The target was a phosphatidic acid phosphatase type 2/haloperoxidase domain-containing protein from an unclassified Limnohabitans.

Target sequence: MQQLLSKLILLGSMAVLSLQAHALDSTTRNANLVTIGLPAFAAGMSFLNDDTAGVVQLVKSEVVTLGIVEVLKSTTHEMRPNGKDDKSFPSGHAAVAFSAAQYMQMKGGWEYGVPAYLAASYVAWARVDAREHHWRDVAAGAATGMLTTYYFTDANTGRRLGMSWTGRSASLQFQQPLN

Starting minibinder sequence: SLKAEVENLFLSIIFDTQFITQLRHKAKRIEKRDPEKSRRLRRLARETVRILRAHIRAFPRAVRAYRRELAQ

Co-folded model of the target and the binder:
């Protein structure tokens, strides 16, 4: 495939440059990139905060989320709106994206969470727009990702390493949500 | 395409915002330990804010252009 788009940009946007694969439209390409980009930003957030336990929590959440999605796809046999296959329910893209958004919300509060949920919502819309999933598929995927991530994520681990508002103590604030 | 431009601007606004937030928080964490790097991170965040503002200004224009295309 010729490198037609090598001059695109970069920039801290996932503004892509989607190299044009003959088979993908820009919306599908963007959804794929955001599905990877959200977990990458979530991991970057935790690395910048020296929260390696948080990174493990994120990886567990994503792996378990994908495992649940795969089991459900293999057992429900729901046909996609575009007729491509019978792996419609639930949406893996929505599950991965909302898992990462839930992680960022839990670790950083709404300053991180609002942009992350908007990006995950874009992924869900793009999958329905591409006729890869029904809205119920993306809703179920989002719920799976968020619930799994809620189960595995401890909002307090990064705070212990990075907090200085009350001195260096990790005492009272560890047991209660901030934000 | 005009649809792609709208989508790319939307996503750029979101990820620029995330990037700014992460830079500012890192700069605050290291400002006593490494004040020179903290100032560089804050400068990069301010530069990214200018890019973000440009994307925010362009977004409604791109949406209007796309809506005009659909009306034809």
């Amino acid at each position: 495939m010729q490198q037609l788009l090598s001059k695109l940009i970069l920039l801290g946007s996932m503004a892509v440059l989607s190299l044009q694969a003959h088979a993908l439209d820009s919306t599908t390409r963007n959804a794929n990139l955001v599905t990877i980009g959200l977990p990458a930003f979530a991991a970057g957030m935790s690395f910048l905060n020296d929260d390696t336990a948080g990174v493990v929590q994120l990886v567990k959440s994503e792996v378990v989320t994908l495992g649940i999605v795969e089991v459900l796809k293999s057992t429900t046999h729901e046909m996609r709106p575009n007729g491509k296959d019978d792996k419609s329910f639930p949406s893996g893209h929505a599950a991965v994206a909302f898992s990462a958004a839930q992680y960022m919300q839990m670790k950083g509060g709404w300053e991180y969470g609002v942009p992350a949920y908007l990006a995950a919502s874009y992924v869900a819309w793009a999958r329905v727009d591409a006729r890869e999933h029904h809205w119920r598929d993306v809703a179920a995927g989002a719920a799976t990702g968020m619930l799994t991530t809620y189960y595995f994520t401890d909002a307090n681990t990064g705070r212990r390493l990075g907090m200085s508002w009350t001195g260096r103590s990790a005492s009272l604030q560890f047991q209660q949500p901030l934000n | 395409s005009l649809k792609a431009e709208v989508e790319n601007l939307f996503l750029s606004i979101i990820f620029d915002t995330q990037f700014i937030t992460q830079l500012r928080h890192k700069a605050k964490r290291i400002e006593k330990r490494d004040p020179e790097k903290s100032r560089r991170l804050r400068r990069l965040a301010r530069e990214t804010v200018r890019i973000l503002r440009a994307h925010i200004r362009a977004f409604p224009r791109a949406v209007r252009a796309y809506r005009r295309e659909l009306a034809q």

Nothing was assayed; every structure and every effect on binding was a model's prediction.

In the first mutant, E7S with L11A, the predicted interaction with the target was greatly weakened. On the binder's first helix, E7 had hydrogen-bonded to target T27 and Y122 and rested against W125, while L11 had fitted against target N30, V34 and Y122. The mutant could not be placed reliably, probably because the shorter side chains no longer reached these partners. The starting design was retained.

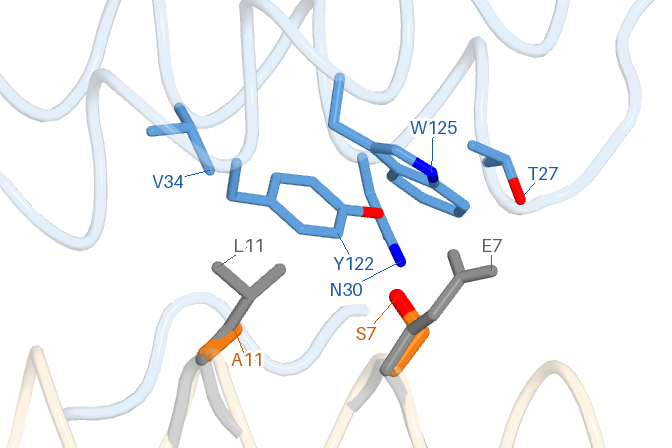
E7S and L11A overlaid on the earlier pose, with old side chains gray, new ones orange and target T27, N30, V34, Y122 and W125 blue. In every panel, a dashed line is a polar contact in that particular model; the text counts only contacts that most of the models share.

With Q22N and K26D, the binder's computed hold loosened sharply. The shorter amide at position 22 kept target M45 but lost Y112, and D26 gave up a marginal contact with target L48. Binder F15 also lost target V34 and L38, and binder Q18 its hydrogen bond to the Y112 backbone. Neither change could be blamed alone, and both were dropped.

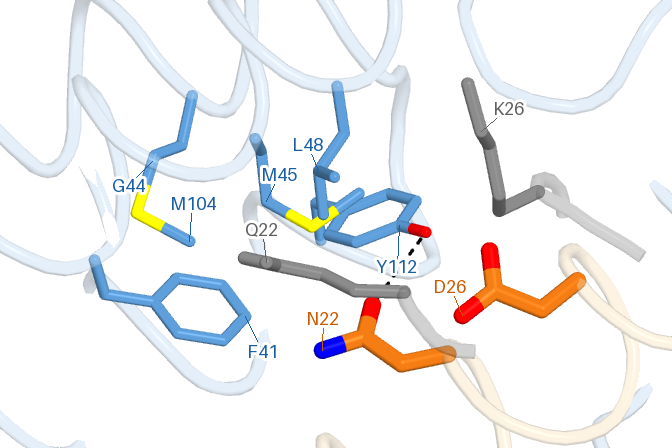
Q22N and K26D beside target M45, L48 and Y112.

Once Q22M and P60R were introduced, the modelled interaction strengthened. M22 lay against target M45, while R60, in the second helix, made no lasting target contact. Position 22 again lost Y112, and F15 again lost V34 and L38, so the contacts did not explain the gain. Methionine may have suited its nonpolar neighbour, or removing proline may have steadied the helix. This became the best design so far.

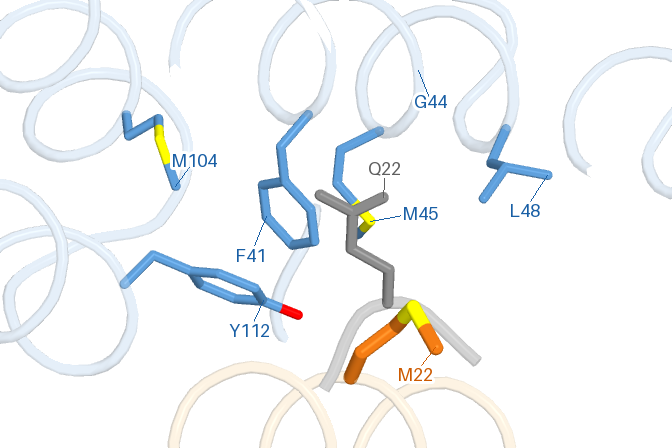
Q22M near target F41, M45, L48 and Y112.

In the mutant carrying I14W and T21Y, predicted binding was severely weakened. Binder I14 had nestled among target P115, L118 and A119, and binder T21 against Y112. No dependable binding mode emerged, suggesting that at least one aromatic ring was too bulky for its site. The pair was discarded.

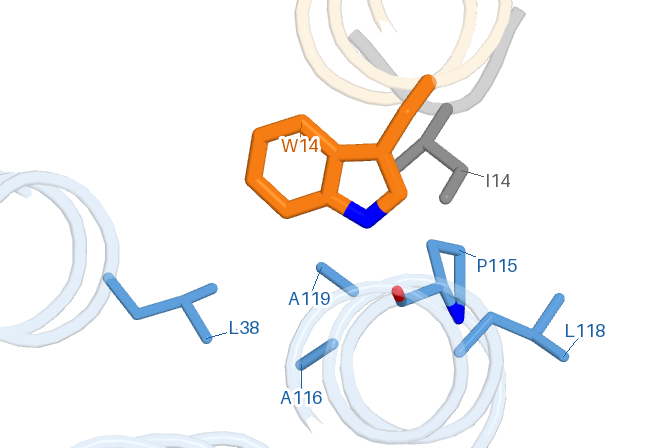
I14W overlaid on the earlier pose, with target P115, L118 and A119.

With E7R and F10L, the expected hold became far looser, and neither change was kept. Binder E7 and F10 had both engaged target Y122, but the mutant's position on the target was uncertain. Arginine cannot accept hydrogen bonds as glutamate does, and leucine offers no ring to lay against tyrosine; either loss could have mattered.

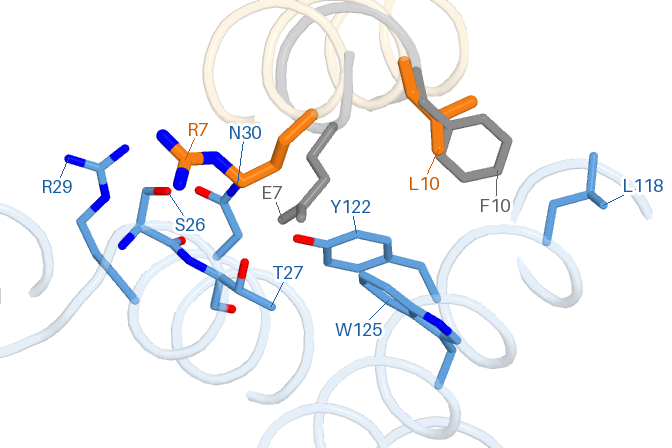
E7R and F10L overlaid on the earlier pose, with target T27, Y122 and W125.

Once L11N and Q18Y were made, the computed interaction weakened markedly. Binder Y18 spread across target F41, M104, Y112, P115 and A116, with hydrogen bonds to the target backbone. However, binder N11 only grazed N30, V34 and Y122, and I14 lost target A119. The broader contact at 18 may have been outweighed by placing a polar amide in leucine's site. Both changes were set aside.

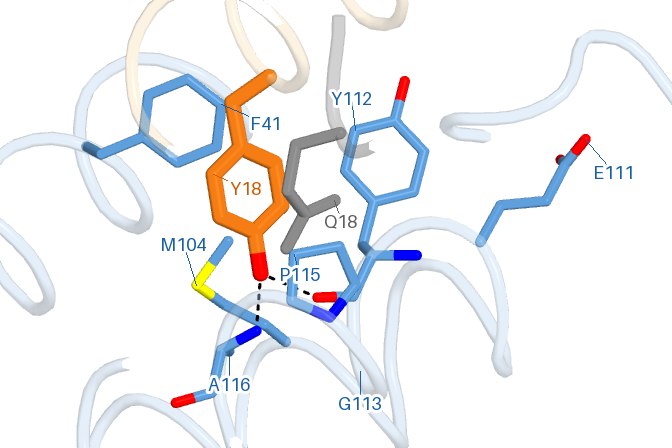
Q18Y among target F41, M104, Y112, P115 and A116.

In the K26H and R29K mutant, the predicted interaction was strengthened. Binder H26 leaned on target L48, where lysine had made no stable contact, and binder K29 preserved arginine's hydrogen bond to target N49. The ring's new packing was a plausible cause, although the changes were not tested separately. Both were carried forward.

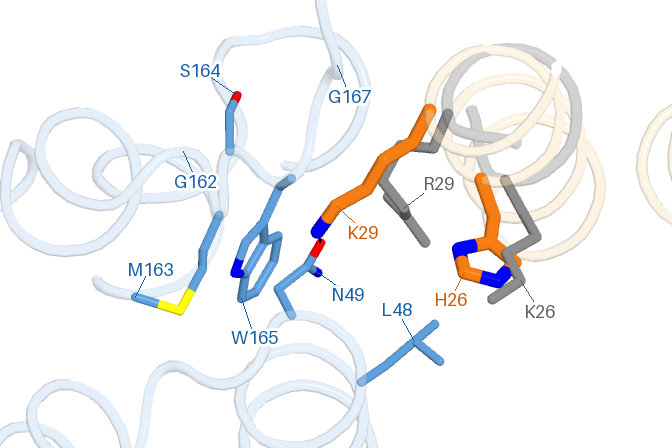
K26H and R29K near target L48, N49 and W165.

With I14T and T17M, the modelled hold was essentially unchanged. The smaller T14 kept target P115 and L118 but lost A119, while M17 turned a glancing contact with P115 into a full one. The binder shifted, bringing its F10 onto target L118 and its M22 onto Y112, while its Q18 and H25 lost hydrogen bonds to Y112. Gains and losses apparently cancelled, and the best design so far stood.

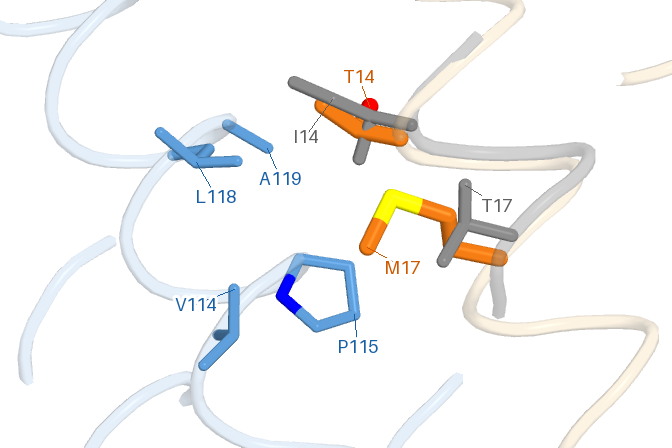
I14T and T17M beside target P115, L118 and A119.

Once I14F and K28R were introduced, the predicted interaction weakened drastically, leaving no trustworthy model of the complex. Binder K28 had made no consistent target contact, so suspicion fell on position 14. As with tryptophan, a ring seemed a poor fit where isoleucine had met target P115, L118 and A119. Neither change was adopted.

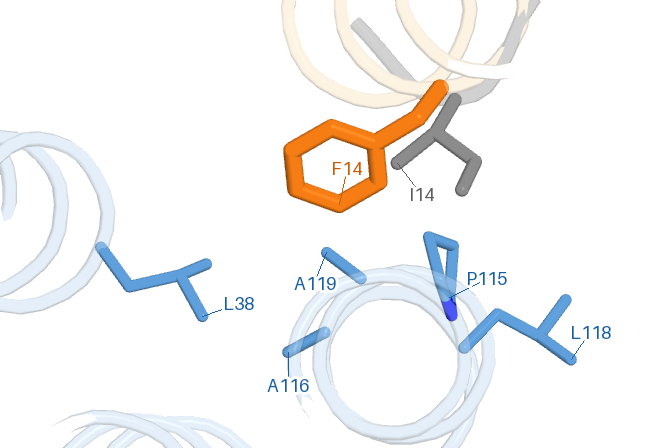
I14F overlaid on the earlier pose, with target P115, L118 and A119.

In the mutant combining Q18L and K28A, computed binding was strengthened. Binder L18 gave up glutamine's hydrogen bond to the target Y112 backbone, but kept touching F41, Y112 and P115 and added M104. The binder shifted, its F15 regaining target V34 and L38 and its H25 losing a hydrogen bond to the target W165 backbone. Position 28 remained unengaged. Leucine probably matched this largely nonpolar patch better than an amide did, and the mutant became the best design so far.

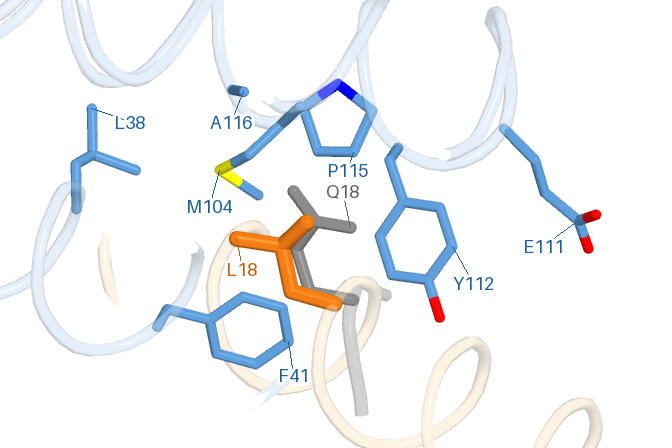
Q18L among target F41, M104, Y112 and P115.

With K3E and L18Q, the predicted hold loosened. Binder K3 had formed a salt bridge with target D129 and lain along W125; glutamate, sharing the charge of D129, lost the bridge and merely brushed W125. Q18 recovered its backbone hydrogen bond but lost target M104, and F15 again left V34 and L38. This was consistent with a preference for leucine, though the charge reversal could also have explained the decline. K3 and L18 stayed.

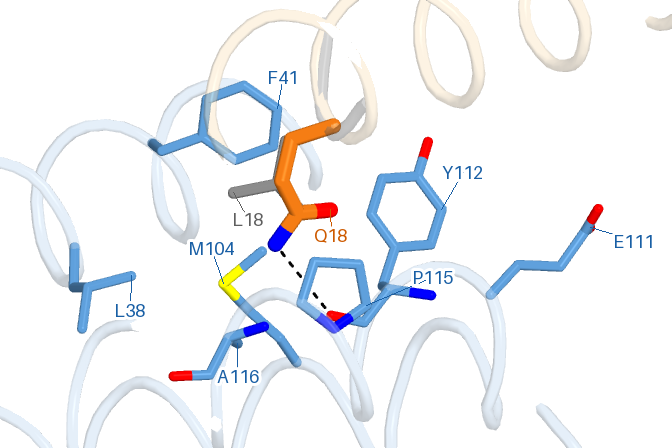
L18Q among target F41, M104, Y112 and P115.

Once K3L and L11F were in place, the modelled interaction weakened greatly. Binder L3 held neither target W125 nor D129. F11 kept leucine's partners and reached target A119, but binder I14 lost A119, E7 lost W125 and F15 lost V34. The larger ring may have propped its neighbours away from the surface. The pair was rejected.

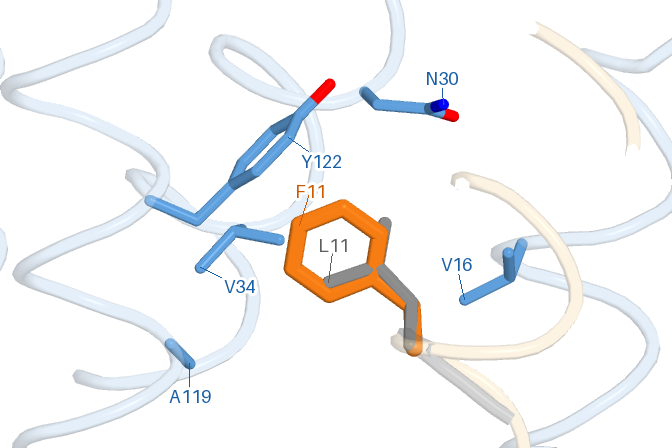
L11F with target N30, V34, A119 and Y122, the earlier binder overlaid on the new pose.

In the L11F and F19Q mutant, expected binding was again much weakened. Binder position 19 only skimmed target F41 before and after. F11 once more took target A119 from I14, and binder K3 and E7 both came off W125, although E7 gained a hydrogen bond to target S26. These changes were also dropped.

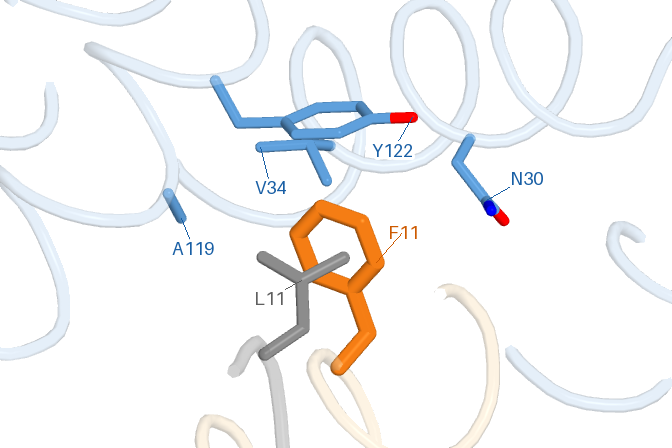
L11F beside target N30, V34, A119 and Y122.

With N8E and L11F, the computed hold loosened sharply. Binder position 8 exchanged a hydrogen bond to target N30 for a salt bridge with target R29, and F15 gained target G37, yet the same A119 and W125 contacts disappeared. Although L11F was never tested alone, similar damage alongside three different changes implicated the phenylalanine. The best design so far was retained.

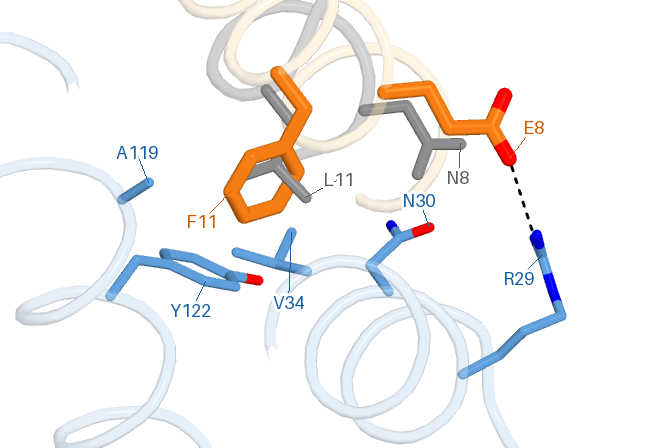
N8E and L11F near target R29, N30, V34, A119 and Y122.

Once A4S and F15L were introduced, the predicted interaction persisted almost unaltered. Binder S4 hydrogen-bonded to target S26, which alanine had scarcely reached, while L15 lost phenylalanine's contacts with target V34 and L38. Either the effects balanced or both were small, and neither change was kept.

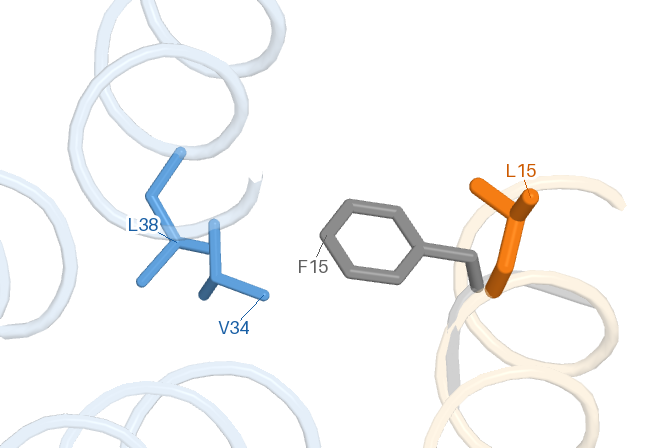
F15L beside target V34 and L38.

The best design overall carried Q18L, Q22M, K26H, K28A, R29K and P60R. Its interface was modelled with confidence, and it was predicted to bind far better than the starting design.

Final sequence: SLKAEVENLFLSIIFDTLFITMLRHHAAKIEKRDPEKSRRLRRLARETVRILRAHIRAFRRAVRAYRRELAQ

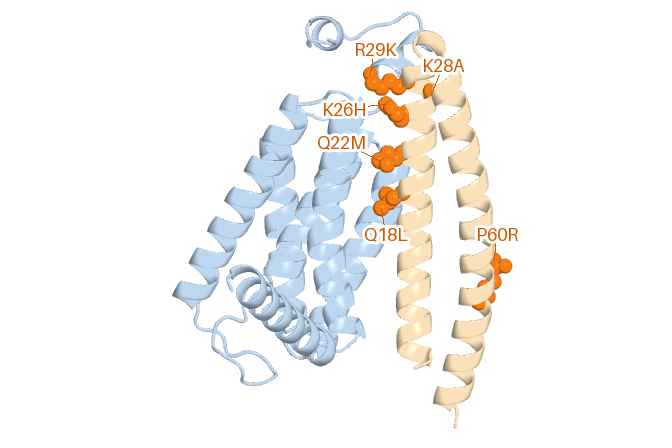
The final complex, with the target pale blue, the binder pale orange and side chains that differ from the start as orange spheres.

The predictions favored a binder that laid one helix along the target, with a nonpolar middle and polar anchors at either end. At one end, binder K3 paired with target D129, and E7 hydrogen-bonded to target T27 and Y122, with binder F10 also against Y122. The middle favored medium-sized aliphatic side chains: L11 against target N30, V34 and Y122, I14 against P115, L118 and A119, and L18 against F41, M104, Y112 and P115. At the other end, binder M22 and H26 covered target L48, H25 hydrogen-bonded to target E111, and K29 paired with target D50.

Because changes came in pairs, these preferences remained inferences. Threonine at binder position 14 and leucine at 15 appeared tolerable. The predictions argued against aromatic rings at 11 or 14, a small or polar residue at 11, and removing or reversing the charges at 3 and 7.